Side-chain choices in a minibinder against an Acinetobacter GrpB family protein

The target was a GrpB family protein from Acinetobacter, possibly a single domain of it. Its site combined a phenylalanine-rich hydrophobic patch with polar and charged residues on the surrounding helices, strands and loops.

Target sequence: MVFLEPEQYQQRCAQLFNSYQKDISTLLPFAKIEHIGSSAIPNAISKGDLDIYIEVKPDQFKFAIERLKTLNFIEKQNTLRTHELCMLESLNNDDVAFQIVVTDSIFTFFLTFKNKLISSPKLVNEYNELKLQCSHLDPDQYRTIKSDFINRVLN

Starting binder, 66 residues: MSRRKRREKVERFLADLSPEDREAAEEWIRENPDDMNPEVIVINLLIIVFPPGGDSPYVDSILDIL

Structure prediction before any mutation:
Amino acid sequence: MVFLEPEQYQQRCAQLFNSYQKDISTLLPFAKIEHIGSSAIPNAISKGDLDIYIEVKPDQFKFAIERLKTLNFIEKQNTLRTHELCMLESLNNDDVAFQIVVTDSIFTFFLTFKNKLISSPKLVNEYNELKLQCSHLDPDQYRTIKSDFINRVLN
Amino acid sequence: MSRRKRREKVERFLADLSPEDREAAEEWIRENPDDMNPEVIVINLLIIVFPPGGDSPYVDSILDIL
């Protein structure tokens, strides 16, 4: 896995987010739209993908999914799917994903995690070092180390 | 006041699981501290309970975003 420095990818992700935010707002004027993931966290290293958080009410969830697919997105296979979380991926060859989340669900933790890292440069540095260390580990070791960090941040 | 009301978000998550996964999750919850944040409970379930044998699309889909 190759990690990019923030200077290599974050401006592109910010520009893509702004463009998609306008399109999403037109389709879903009621939605809360947030930039999440490593691309939203200053100084974070990343593969360079863009994650967009889209929060809607429970009775808007199915409608939101179908409207967002009109942007040339498809439901991402082999992911956690519930009545409160749906993940879409772009077919536009731009490495963009949507995380469609129901209000007051457990999945608002995507925002909590981002906000905690934005407020703590020390946590961002720790996460960057963890990512670099994990590039040499098998997947199970990586999951364990990453999950322990995430649990510390969220607890 | 009810302990189940403090865990309502977790219960909604559990409701979407298969019967087998829900049973395993509920067993883990019973054996662990009552005072965990709901978010930490779900992360632990995805990592510890649901990847028997190492194949865990649930956890990977969450960890790849965080």

All structures and outcomes here were computed, and none was measured in an experiment. Each trial made several binder edits together in the parent, the best design up to that point.

Trial 1 changed proline 38 to serine, valine 42 to isoleucine, leucine 46 to lysine and isoleucine 65 to threonine, a combination predicted to reduce affinity. Lys46 lost leucine's packing against target Leu80, and Thr65 no longer reached target Met87. Ile42 gained target Phe109, apparently too little to offset making hydrophobic contact residues polar.

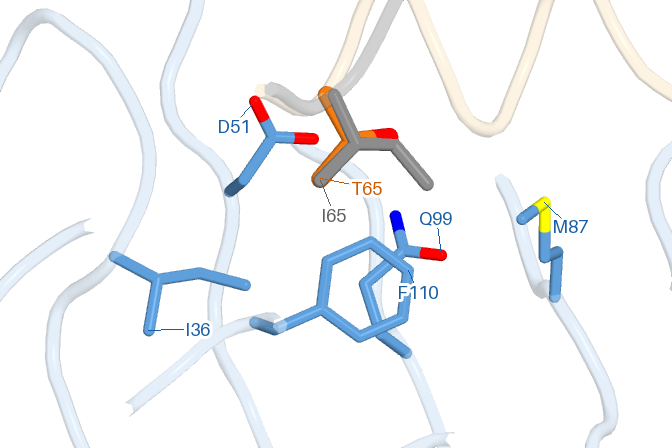
Isoleucine 65 to threonine, with the old side chain gray, the new one orange, and target residues including Met87 and Phe110 blue. These views use one predicted model apiece and draw its polar contacts as dashes; the text counts only contacts that most of the models share.

In trial 2, arginine 12 to glycine, valine 40 to isoleucine, serine 61 to asparagine and aspartate 64 to alanine seemed strongly unfavorable to predicted binding. Gly12 gave up a salt bridge to target Glu84 and a hydrogen bond to the target's Asp104 backbone. Bridges to target Asp104 and Arg143 also disappeared, whereas Asn61 kept serine's contacts, suggesting that lost charge pairing mattered.

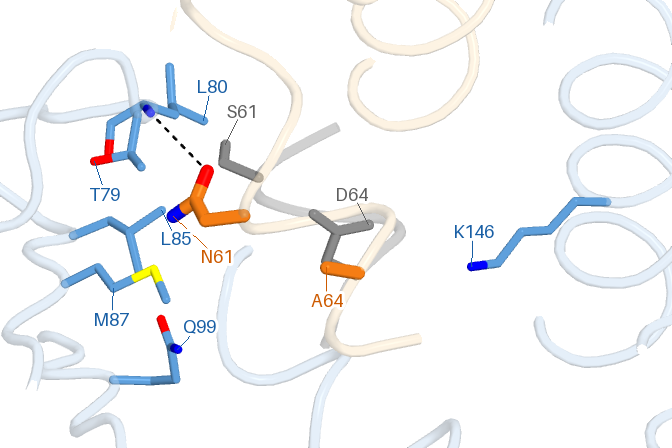
Serine 61 to asparagine and aspartate 64 to alanine, with target Thr79, Leu80, Met87 and Lys146.

Trial 3 tested phenylalanine 13 to leucine, aspartate 16 to isoleucine and leucine 66 to glutamate: predicted binding worsened greatly. The variant could not be placed reliably. In the parent, Leu66 lay against target Phe110, Phe113 and Ile150, probably poor surroundings for a negative charge.

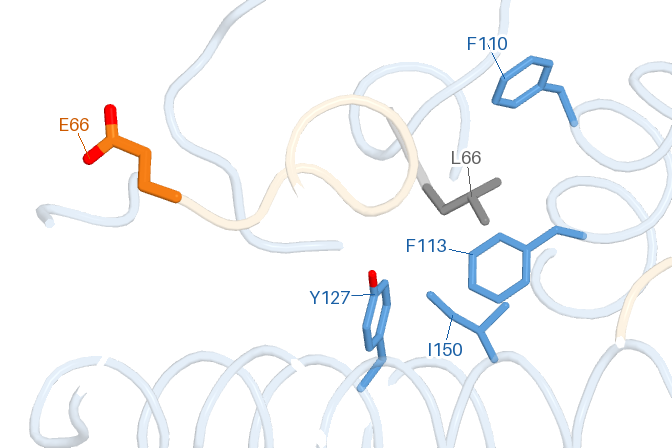
Leucine 66 to glutamate, overlaid on the parent's pose, with target Phe110, Phe113, Tyr127 and Ile150.

With proline 33 to glycine, proline 57 to glycine and isoleucine 62 to valine in trial 4, modelled binding improved, and this variant became the parent. Val62 left target Phe107 but kept Leu80, Phe109 and Phe110, while binder Ile65 gained target Ile36. A smaller side chain or a freer backbone may have let helix 4 settle better.

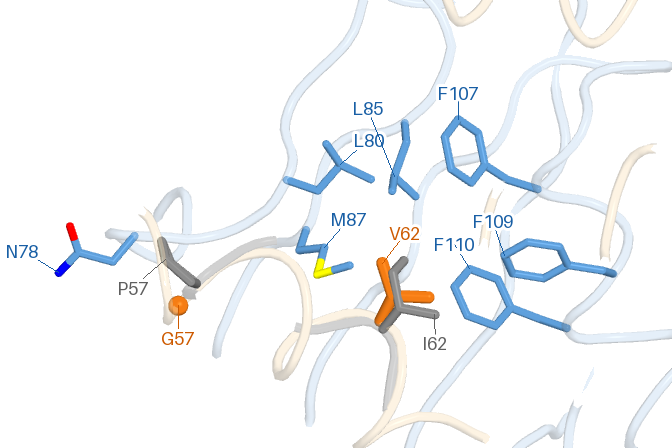
Isoleucine 62 to valine and proline 57 to glycine, with target Asn78, Leu80, Phe107, Phe109 and Phe110.

Once trial 5 changed isoleucine 43 to phenylalanine, asparagine 44 to glycine, leucine 46 to phenylalanine and isoleucine 47 to tyrosine, the binder was predicted to bind more loosely. Phe43 added target Ile150 and Leu154, and Tyr47 hydrogen-bonded to target Ser147, but binder Glu39 and Val40 lost some packing. Aromatic bulk or the glycine may have disturbed helix 3.

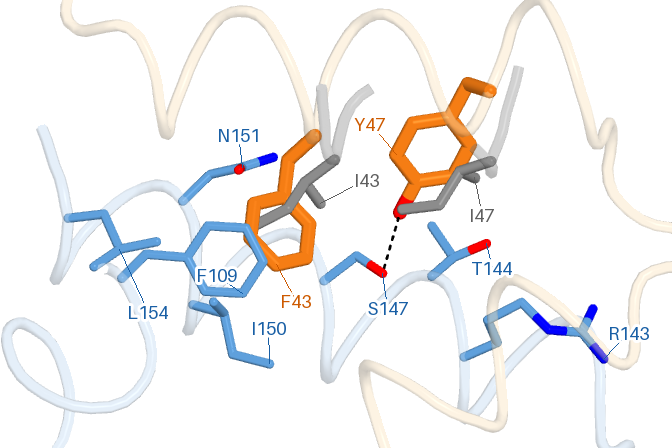
Isoleucine 43 to phenylalanine and isoleucine 47 to tyrosine, with target Phe109, Ser147, Ile150 and Leu154.

In trial 6, proline 38 to serine, valine 40 to asparagine and asparagine 44 to glutamine were computed to be roughly affinity-neutral, so the parent stayed. Asn40 traded packing against target Leu154 and Asn155 for hydrogen bonds to target Asn151, plausibly an even exchange on this partly polar surface.

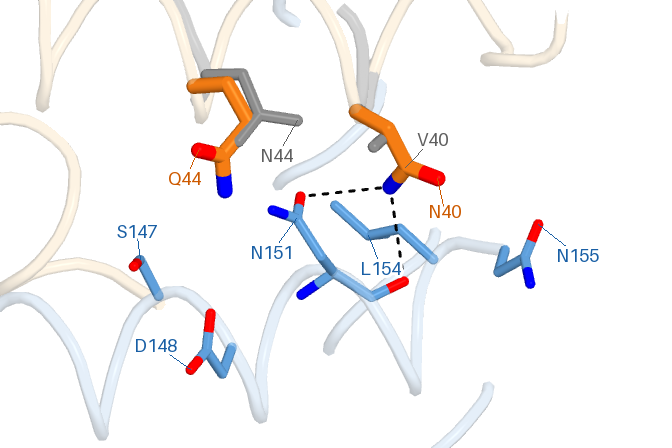
Valine 40 to asparagine and asparagine 44 to glutamine, with target Asn151, Leu154 and Asn155.

In trial 7, glutamate 39 to alanine, proline 51 to alanine and tyrosine 58 to alanine appeared favorable to predicted binding and were carried forward. Ala39 kept target Phe109, and Ala58 kept target Leu80 while adding a backbone hydrogen bond with target Asn78. Binder Ile43 and Ile47 also packed more widely, so small, helix-favoring alanines may have allowed a closer fit.

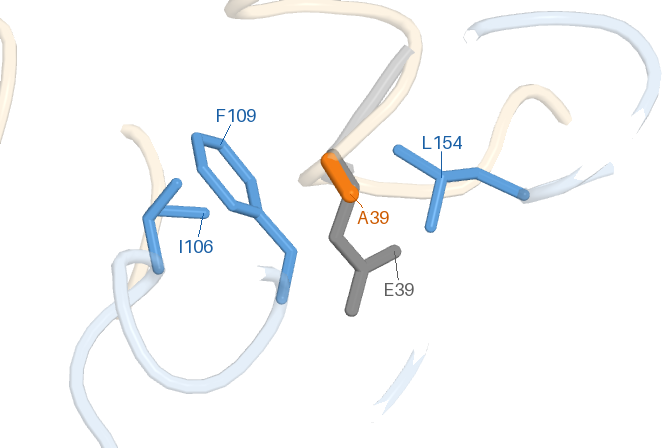
Glutamate 39 to alanine, with target Ile106, Phe109 and Leu154.

Trial 8 examined asparagine 37 to tryptophan, asparagine 44 to tyrosine and aspartate 64 to tyrosine: computed binding worsened. Trp37 lost a hydrogen bond to the target's Leu154 backbone, and Tyr64 exchanged a salt bridge with target Lys146 for packing against target Tyr142. Each aromatic found a partner, apparently without repaying the losses.

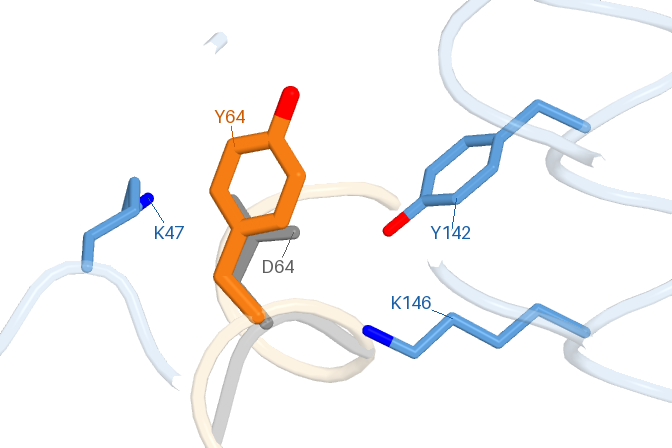
Aspartate 64 to tyrosine, with target Lys47, Tyr142 and Lys146.

For trial 9, with alanine 39 to arginine, isoleucine 43 to serine, asparagine 44 to alanine and valine 59 to isoleucine, binding was expected to deteriorate sharply. Binder Ile43 had spanned target Phe109, Ser147, Ile150 and Asn151, but serine only grazed the last. Arg39 also lost target Phe109, so helix 3 probably surrendered much of its hydrophobic hold.

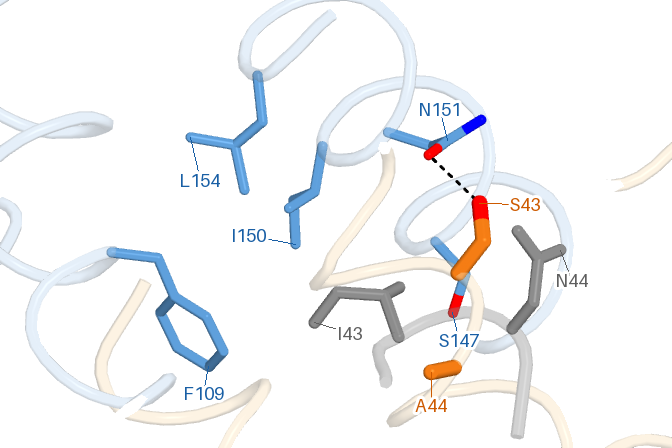
Isoleucine 43 to serine and asparagine 44 to alanine, with target Phe109, Ser147, Ile150 and Asn151.

After phenylalanine 13 to methionine, alanine 39 to leucine and serine 61 to alanine in trial 10, the modelled binder held the target far more loosely. Ala61 lost serine's hydrogen bond to the target's Leu80 backbone and its packing against target Thr79 and Met87. Met13 also left target Leu80, suggesting that this loop was an important anchor.

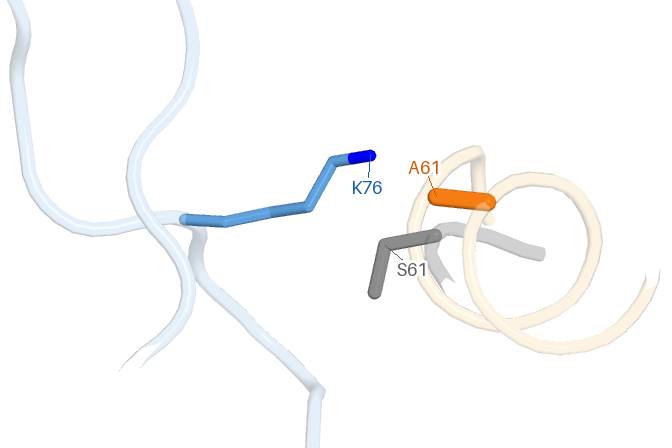
Serine 61 to alanine, with the parent overlaid on the new pose and target Lys76 drawn.

Trial 11 changed lysine 9 to leucine, isoleucine 47 to valine, valine 59 to alanine and isoleucine 65 to valine, a set predicted to enhance affinity, and it became the parent. On helix 1, Leu9 exchanged target Asp104 for Ser105 and Ile106, plausibly extending the hydrophobic interface. The new valines kept most of their partners, and binder Asn44 gained a hydrogen bond to target Asn151.

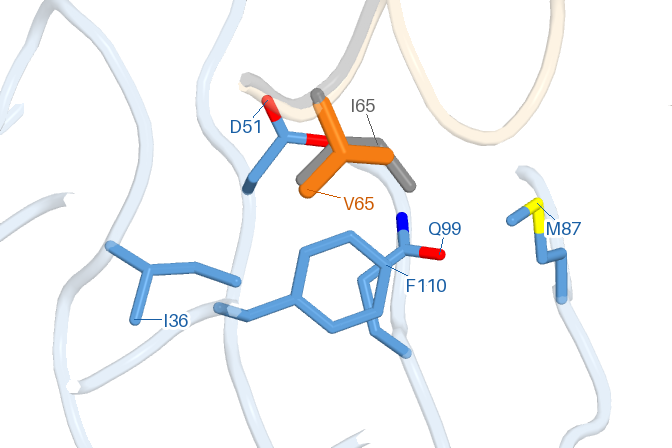
Isoleucine 65 to valine, with target Ile36, Asp51, Met87, Gln99 and Phe110.

In trial 12, leucine 46 to isoleucine, aspartate 60 to arginine and leucine 66 to proline looked highly unfavorable to computed binding. Ile46 lost target Leu80, and Pro66 lost target Phe109 and Phe110. Arg60 swapped a salt bridge with target Arg143 for one with target Asp140, which seemingly could not replace that packing.

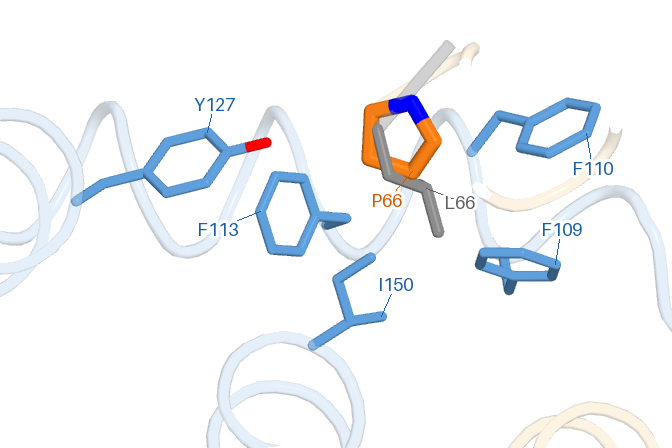
Leucine 66 to proline, with target Phe109, Phe110, Phe113 and Ile150.

Trial 13 tested glycine 57 to asparagine, aspartate 60 to glutamate, leucine 63 to tryptophan and leucine 66 to tryptophan: predicted binding worsened greatly. The tryptophans touched more of the target, but binder Val47 and Ala51 lost some packing, and binder Asp64 lost its bridge to target Lys146. The large rings may have displaced their neighbors.

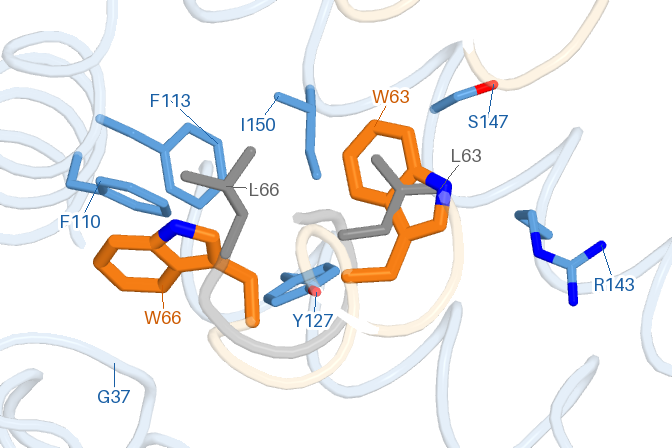
Leucines 63 and 66 to tryptophan, with target Phe110, Phe113, Arg143 and Ile150.

With aspartate 16 to proline, isoleucine 43 to glutamate and leucine 66 to isoleucine in trial 14, modelled binding deteriorated. Ile66 preserved leucine's contacts, making the other edits likelier causes. Pro16, a poor helix residue, lost the hydrogen bonds to target His83, and charged Glu43 left target Phe109.

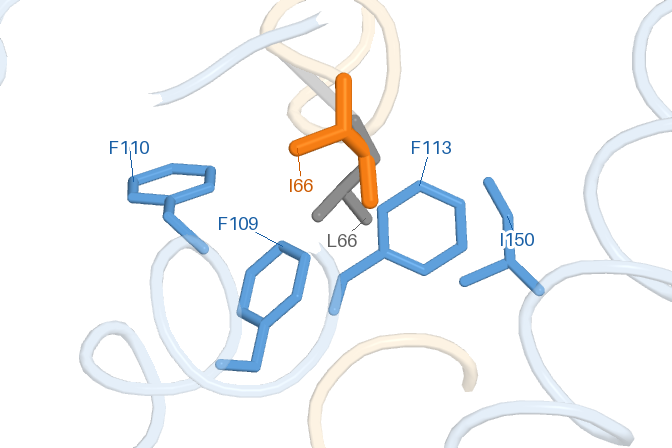
Leucine 66 to isoleucine, with target Phe109, Phe110, Phe113 and Ile150.

Once trial 15 introduced arginine 12 to leucine, valine 40 to isoleucine and alanine 59 to glycine, far looser binding was predicted. Leu12 lost arginine's polar links to target Glu84 and Asp104, while Ile40 kept valine's partners. This again implicated binder Arg12, although both trials that removed it also carried Ile40.

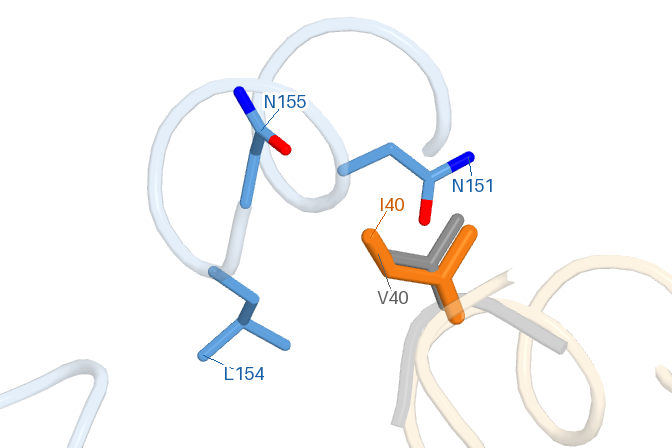
Valine 40 to isoleucine, with target Asn151, Leu154 and Asn155.

In trial 16, lysine 5 to asparagine, aspartate 16 to serine, valine 40 to tyrosine and valine 62 to isoleucine were computed to reduce affinity. Ser16 lost target His83, and Tyr40 lost target Leu154 and Asn155. These losses may have mattered more than Ile62 regaining target Phe107.

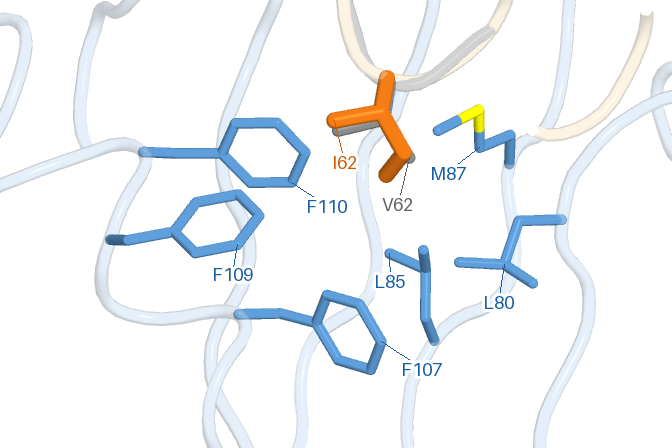
Valine 62 to isoleucine, with target Leu80, Phe107, Phe109 and Phe110.

In trial 17, leucine 46 to isoleucine, alanine 59 to serine, valine 62 to alanine and leucine 66 to lysine seemed very unfavorable to predicted binding. No dependable pose emerged, so the new contacts were unknown. The parent's Val62 and Leu66 both met target Phe109 and Phe110, and shrinking one while charging the other probably undermined that core.

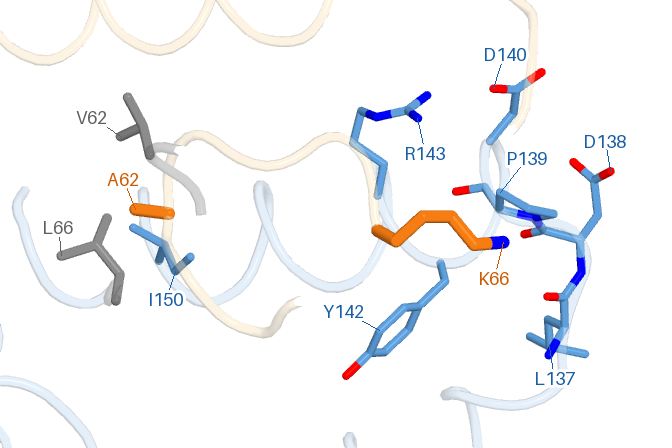
Leucine 66 to lysine and valine 62 to alanine, overlaid on the parent's pose, with target Tyr142, Arg143 and Ile150.

Trial 18 examined valine 40 to phenylalanine, serine 56 to proline and leucine 63 to methionine: modelled binding worsened. Phe40 lost target Leu154, and Met63 shifted from target Arg143 to Ser147 and Ile150. Binder Leu9 also left target Ile106, and binder Asn44 lost its hydrogen bond, suggesting a wider change of fit.

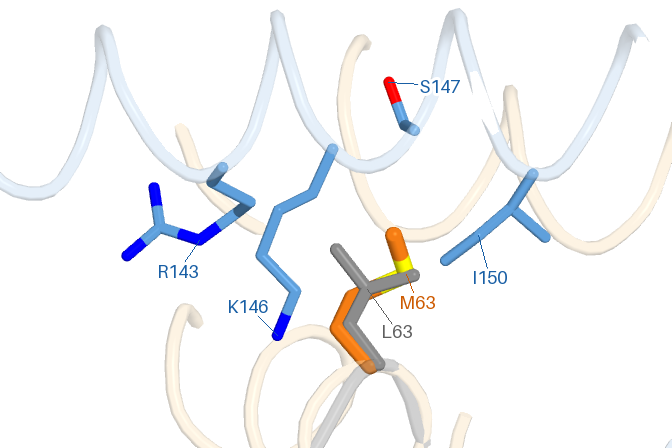
Leucine 63 to methionine, with target Arg143, Lys146, Ser147 and Ile150.

The best design was that of trial 11, which also carried the edits of trials 4 and 7. It was predicted to bind far better than the start, with a confidently modelled interface.

Final sequence: MSRRKRRELVERFLADLSPEDREAAEEWIRENGDDMNPAVIVINLLVIVFAPGGDSGAADSVLDVL

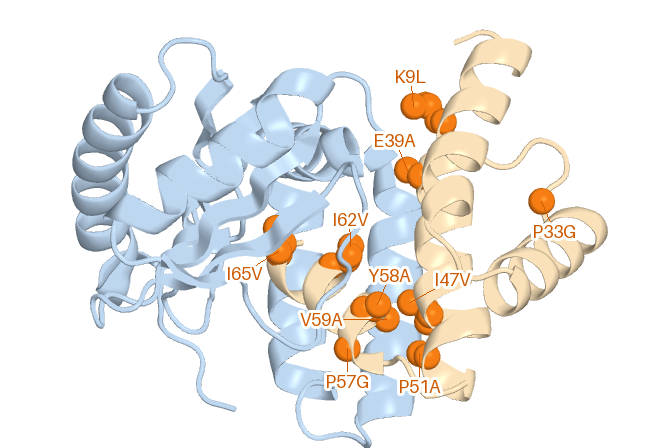
The final complex, with the target pale blue, the binder pale orange and side chains that differ from the start as orange spheres.

Because edits always came in groups, the preferences at single positions remained inferences. The predictions favored a hydrophobic center of moderate-sized side chains: binder Val62, Val65 and Leu66 against the target's Phe109, Phe110 and Phe113 cluster, Ala39 and Ile43 on target Phe109, and Leu9 and Val42 on target Ile106. Binder Phe13 and Leu46 covered target Leu80.

Around that center they favored matched polar partners: binder Arg12 with target Glu84, Asp16 with target His83, Ser61 with the target's Leu80 backbone, and Asp60 and Asp64 with target Arg143 and Lys146. Small residues at binder positions 51 and 57 to 59 accompanied the predicted gains, and position 40 tolerated asparagine. The predictions argued against breaking those polar pairs, placing charges at binder positions 43, 46 or 66, and adding bulky aromatics along helices 3 and 4, even where the rings made new contacts.